The target is a helix-turn-helix transcriptional regulator from Clostridia. Its site includes a largely nonpolar helix near the C terminus.

Target sequence: MSFGERLKQRREGMGMTQEELAAHIDEELTRQSISKWETGPAAYPKVEALLCLSVILNISLDELFSDELSYLKRNKEEGPSLIDKYPGLIAGTKALAEALKRMNL

Starting minibinder: SMTILEKIKFNLKIAQILYENGDDSFLDYMKEVLKLLSSPDLSSENKDFVESMIDIFEKEPLEIKKEVMGVFIKEMLKVLN

This is the structural model for those sequences.
């Protein structure tokens, strides 16, 4: 489970919308900012946002990044892969493909 | 005439063949896929993902965009085929 998937799961488990979560972190953040962290191919939030996420969602950074940390430990000699740089790429692509398939356009 | 989904699948299959043969012209077909993905009434989450993919296609260095698009093609076809 990626960081983005854990973030989404925890946010939804607390009954928060992406817009509500963005507002709790910084008034200049948008719903789209959260969406890009959860499902986008983009890199992780900045440290300040990560600290806010940990406090607001009552979840440790170690838990949010548990799979990424485990992957890095196993692959420290090999270095990071493309998946590590774009944590939402595979999951976001699958979600998009499933949506298109259901729409049968 | 082809549906939007059929057009997306057609372009992805050609892009996959070209990508696997090391032919950078696969990006022309990826440009068409990303254009087609702007048409459907997607959820806001899927729209944001498509916008992020377009940003990568337009803004990242060639090596990065090729790798990202290669993963995207593979994962799309796993579901759509």
């Amino acid at each position: 489970m990626s960081f983005g998937e854990r973030l989404k799961q925890r946010r939804e488990g607390m009954g928060m919308t992406q817009e509500e979560l963005a507002a709790h972190i910084d008034e200049e953040l948008t719903r789209q900012s959260i969406s890009k962290w959860e499902t986008g191919p983009a890199a992780y939030p900045k440290v300040e946002a990560l600290l806010c996420l940990s406090v607001i969602l009552n979840i440790s950074l170690d838990e949010l990044f548990s799979d990424e940390l485990s992957y890095l430990k196993r692959n420290k000699e090999e270095g990071p892969s493309l998946i590590d740089k774009y944590p939402g790429l595979i999951a976001g692509t699958k979600a998009l493909a499933e949506a298109l398939k259901r729409m049968n356009l | 005439s082809m549906t939007i989904l059929e057009k997306i699948k057609f372009n992805l299959k050609i892009a996959q063949i070209l990508y696997e043969n090391g032919d950078d012209s696969f990006l022309d077909y990826m440009k068409e896929v990303l254009k087609l993905l702007s048409s459907p009434d997607l959820s806001s989450e899927n729209k944001d993902f498509v916008e992020s993919m377009i940003d990568i296609f337009e803004k990242e260095p060639l090596e990065i965009k090729k790798e990202v698009m290669g993963v995207f093609i593979k994962e799309m076809l796993k579901v759509l085929n």

Initially, binder helices 3 and 4 cover target L89, T93, L96 and A97, while binder E45, D48 and D55 form salt bridges with target K8, R31 and K36. All structures, gains and losses described here are computational estimates, not measurements. Each candidate is built on and compared with the baseline, the best design so far.

## Candidate 1

L42D/D48N/E75D is predicted to impair binding. In the baseline, binder loop residue L42 touches target L96, binder D48 pairs with target R31, and binder E75 lies against target I90 and T93. The candidate cannot be placed reliably, but charge beside a leucine, a neutralized salt bridge and shorter reach are all plausible costs.

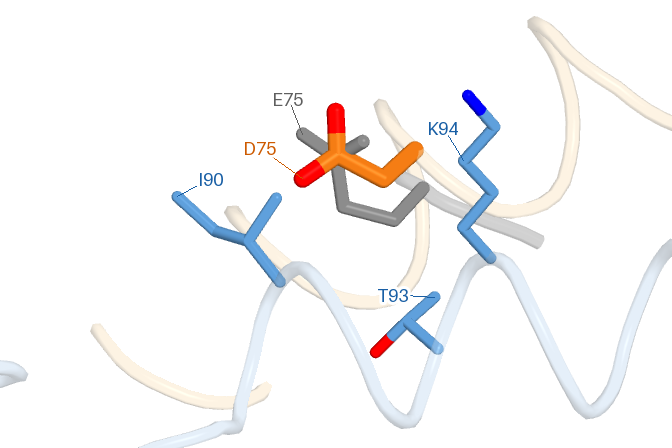
E75D near target I90, T93 and K94, with the old side chain gray, the new one orange and target residues blue. These views use one predicted model apiece and draw its polar contacts as dashes; the discussion ignores those that don't recur across predictions.

## Candidate 2

S44Y/L80V underperforms in silico. Binder S44 in helix 3 only grazes target R31, whereas binder L80 in helix 4 rests on target A97. No dependable complex emerges; valine's shorter reach and lower helix propensity may matter, as may tyrosine's bulk.

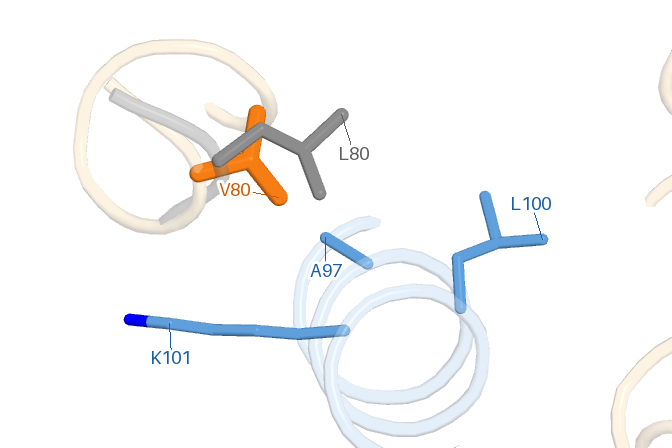
L80V overlaid on the baseline pose, beside target A97, L100 and K101.

## Candidate 3

L5R/V71W/F72H is expected to hurt greatly. In baseline helix 4, V71 meets target L89 and F72 covers target T93 and L96, while L5 in helix 1 brushes target L100 and L105. The new arrangement is uncertain, but added charge, bulk and polarity may suit this nonpolar surface poorly.

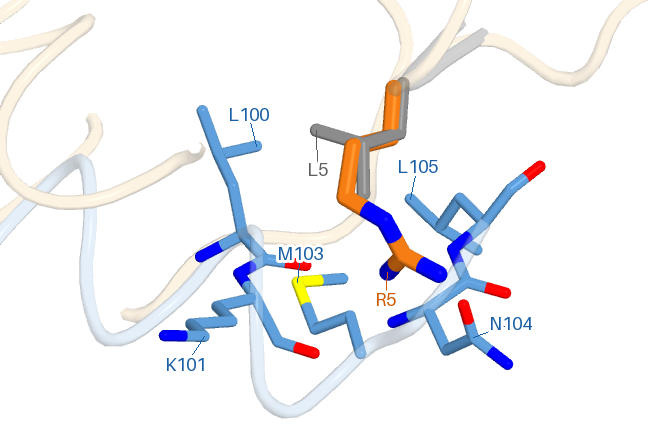
L5R overlaid on the baseline pose, near target L100, M103 and L105.

## Candidate 4

With E45Y/F49L, predicted binding diminishes. Both substitutions lie in helix 3: tyrosine cannot keep the salt bridge to target K8, and leucine replaces a ring spanning target P41, L89, G92, T93 and L96. Either loss could contribute, although the new contacts are unresolved.

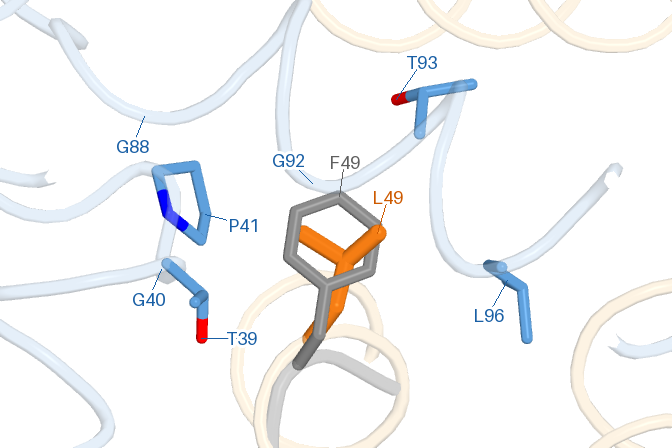
F49L overlaid on the baseline pose, near target P41, G92, T93 and L96.

## Candidate 5

V71A/E75I is predicted to impair binding. Its placement is unclear. Alanine may fall short of target L89, which valine reaches, and branched isoleucine may fit target I90 and T93 less well than flexible glutamate does.

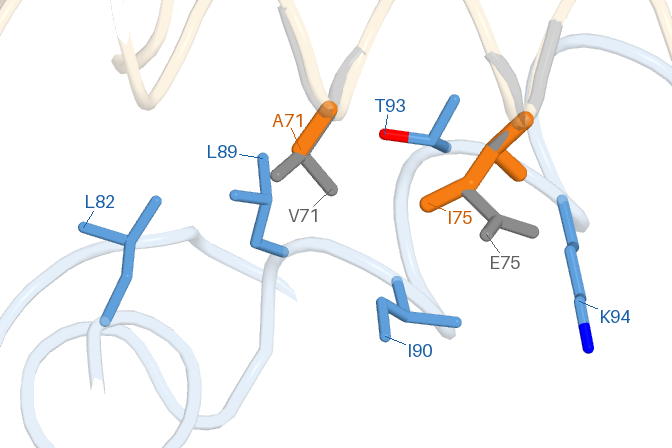
V71A/E75I overlaid on the baseline pose, near target L89, I90 and T93.

## Candidate 6

The pair D48L/M76K is expected to hurt. Leucine cannot reproduce aspartate's salt bridge to target R31 or its hydrogen bonds to target Q32 and S35. Lysine brings charge where methionine nestles against target T93, L96 and A97. Without a reliable structure, both explanations remain tentative.

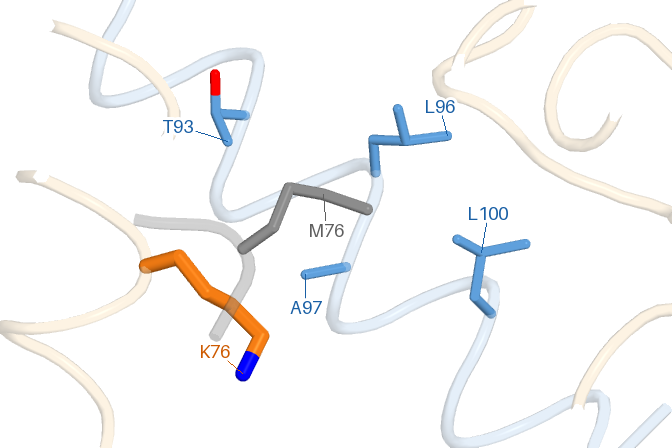
M76K overlaid on the baseline pose, facing target T93, L96, A97 and L100.

## Candidate 7

F49L/M76I underperforms in silico, so the starting design remains the baseline. Both original side chains contact target T93 and L96, and their replacements cannot be positioned with confidence. A second setback involving F49L suggests that the ring is useful, but neither candidate isolates it.

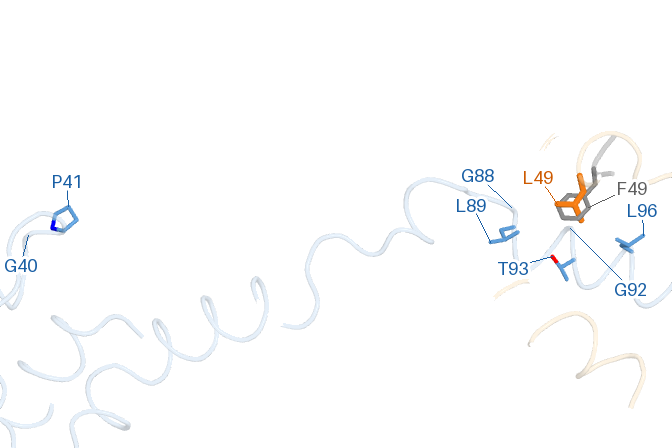
F49L among target P41, L89, G92, T93 and L96.

## Candidate 8

E20N/I64E is predicted to improve binding and becomes the baseline. In helix 4, glutamate preserves isoleucine's packing against target Y86 and adds a hydrogen bond to it, a plausible benefit since tyrosine offers both a ring and a hydroxyl. Binder position 20 in helix 1 makes no persistent target contact before or after.

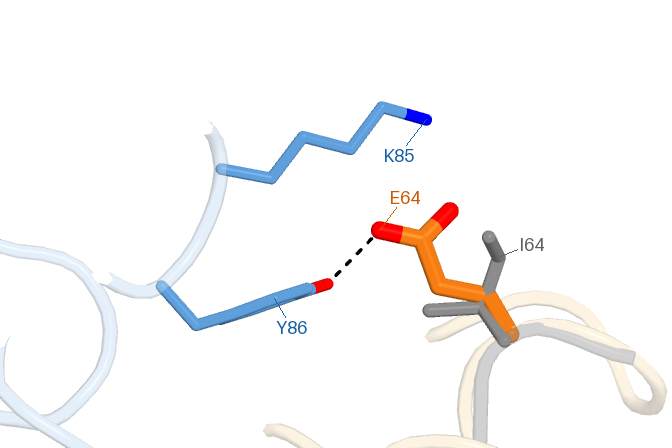
I64E beside target K85 and Y86.

## Candidate 9

F10L/N21A/F57H outperforms the baseline in silico and is carried forward. None of the replaced residues steadily touches the target. Now, in helix 1, L10 meets target V47 and L51, and A21 meets target E68 and Y71; H57 in helix 3 still lacks a partner.

Binder N11 and I17 also gain packing with target V47 and L69, respectively, and binder D23 hydrogen-bonds to target Y44, while binder V71 loses target L82. Smaller side chains may let helix 1 settle onto this second surface, though no single substitution can be credited.

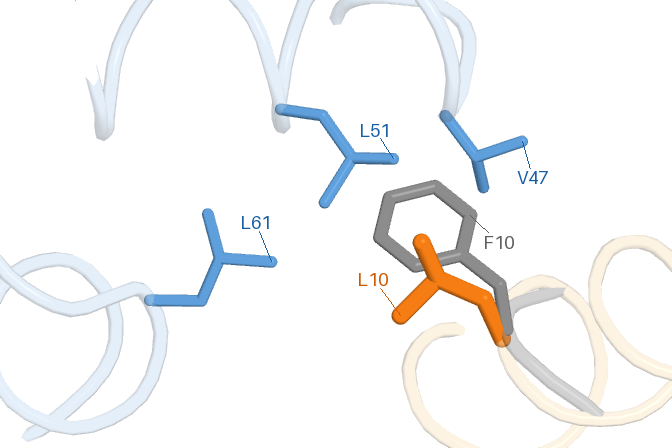
F10L near target V47, L51 and L61, with the previous binder overlaid on the new pose.

## Candidate 10

D23N/S25A is predicted to diminish binding. At binder loop position 23, asparagine keeps the hydrogen bond to target Y44 but loses the packing, while alanine in helix 2 still touches that ring. Contacts of binder N20 with target L72 and binder E64 with target L82 also disappear, so several small losses may add up.

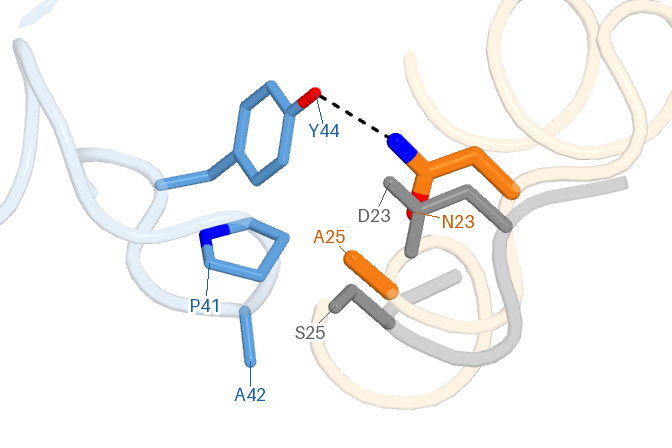
D23N/S25A beside target P41, A42 and Y44.

## Candidate 11

K7R/F72M underperforms by a wide margin in silico. Arginine in helix 1 turns a glancing contact with target E48 into a salt bridge. However, methionine only skims target T93 and L96, which phenylalanine covers, and binder M76 loses target L96 and A97. The lost packing appears to outweigh the new charge pair.

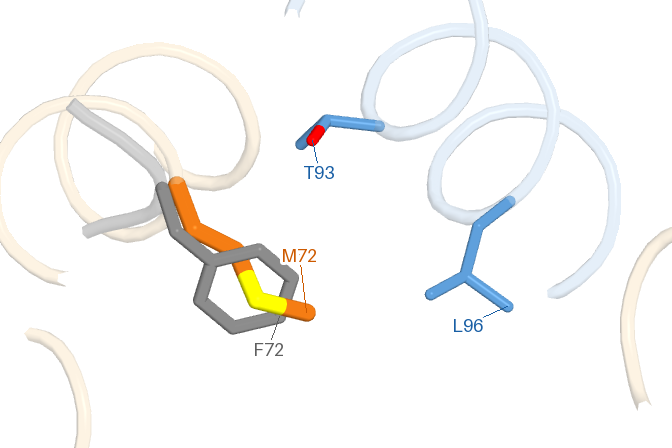
F72M facing target T93 and L96.

## Candidate 12

I14V/P40L is expected to help, and both substitutions join the baseline. In helix 1, valine only grazes target L50 and F65, against which isoleucine packs. In the loop, leucine keeps proline's contact with target M103 but not with target L105. These local changes do not explain the gain.

Elsewhere, binder M2, V79 and L80 gain packing with target E48, K101 and L100, respectively, while binder T3 and V79 lose backbone-mediated hydrogen bonds. A subtle resettling may be responsible.

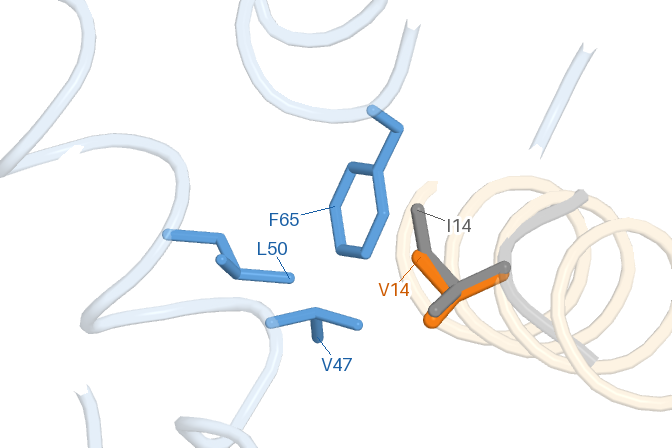
I14V near target V47, L50 and F65.

## Candidate 13

L18F/Y19E/E64D is predicted to impair binding severely. In helix 1, F18 keeps target Y44 and adds target F65, and position 19 stays marginal to target R74. The shorter aspartate exchanges target L82 and Y86 for a salt bridge with target K85, while binder E60 hydrogen-bonds to target Y86.

Binder M2, K13 and A21 lose target E48, D62 and E68, respectively, suggesting that the local gains come at the expense of helix 1's fit.

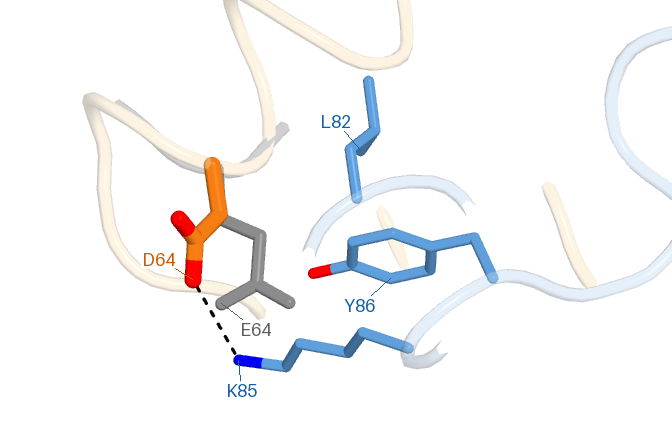
E64D beside target L82, K85 and Y86.

## Candidate 14

For L10K/S39K, predicted binding diminishes sharply. Binder L10 sits against target V47, L51 and L61, whereas lysine finds no lasting partner; position 39 in helix 2 has none either way. The binder shifts, regaining the early salt bridges to target K8 and R31 but losing contacts made by its own M2 and N11. The nonpolar patch probably disfavors charge.

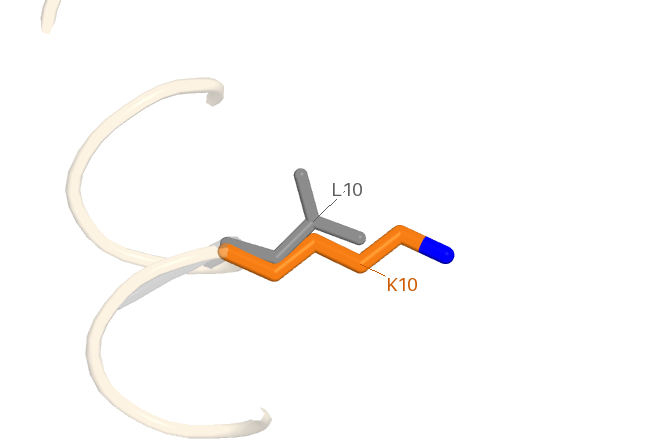
L10K with the previous binder overlaid on the new pose and no target residue close enough to draw.

## Candidate 15

V14E/E64F/E67K is expected to hurt substantially. Binder E14 loses valine's light contact with target V47, L50 and F65, a nonpolar group likely inhospitable to a carboxylate. Phenylalanine touches target L82 and K85 but forfeits the hydrogen bond to target Y86, and lysine loosens glutamate's contact with target L82. The binder repositions, and its L10 leaves target V47.

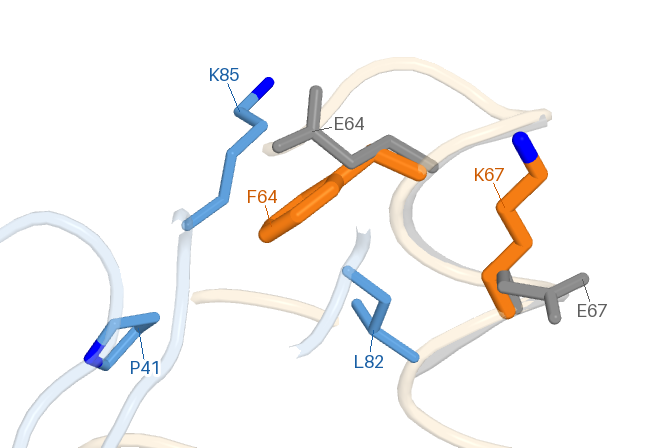
E64F/E67K near target P41, L82 and K85, with the previous binder overlaid on the new pose.

## Candidate 16

L18W/D23L/V79Y strongly underperforms in silico. Tryptophan contacts target F3 and F65 instead of Y44, and leucine gives up aspartate's hydrogen bond and packing with that same tyrosine. In helix 4, Y79 packs against target K94 in place of A97, E98 and K101, though it gains a backbone hydrogen bond to the last. Releasing target Y44, along with binder K13's salt bridge to target D62, may explain the decline.

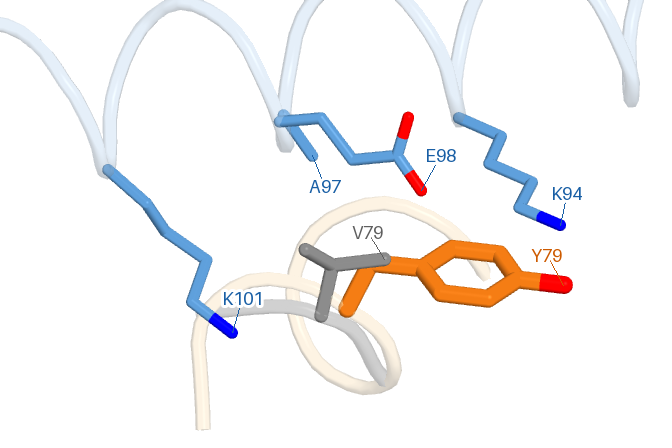
V79Y near target K94, A97, E98 and K101.

## What the predictions favor

Candidate 12 is the best design overall and far outperforms the start in silico. It carries F10L/I14V/E20N/N21A/P40L/F57H/I64E.

Final sequence: SMTILEKIKLNLKVAQILYNAGDDSFLDYMKEVLKLLSSLDLSSENKDFVESMIDIHEKEPLEEKKEVMGVFIKEMLKVLN

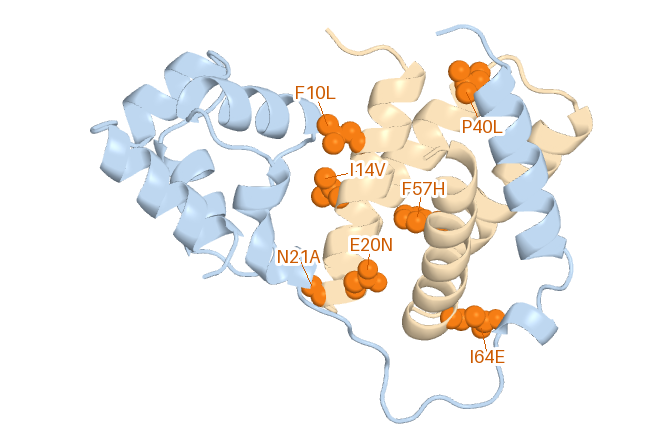
The final complex, with the target pale blue, the binder pale orange and the substituted side chains as orange spheres.

The predictions favor a binder that covers two surfaces, although preferences at single positions are inferred from grouped substitutions. On the target's C-terminal helix, L89, T93, L96 and A97 are best served by aromatic side chains at binder positions 49 and 72, supported by nonpolar V71, M76, V79 and L80. At the edge, binder E64 has the length and chemistry to both pack against and hydrogen-bond to target Y86.

On the second surface, the favored binder places L10 against target V47, L51 and L61, with compact side chains at its positions 14 and 21. Binder L18, D23, S25 and Y29 surround target Y44, and binder K7 and K13 pair with target E48 and D62.

The predictions disfavor charge at binder positions 10, 14 and 76, replacement of binder F49 or F72, bulky rings at binder position 18, and loss of packing around target Y44. In these models, a new salt bridge does not make up for disrupted nonpolar packing.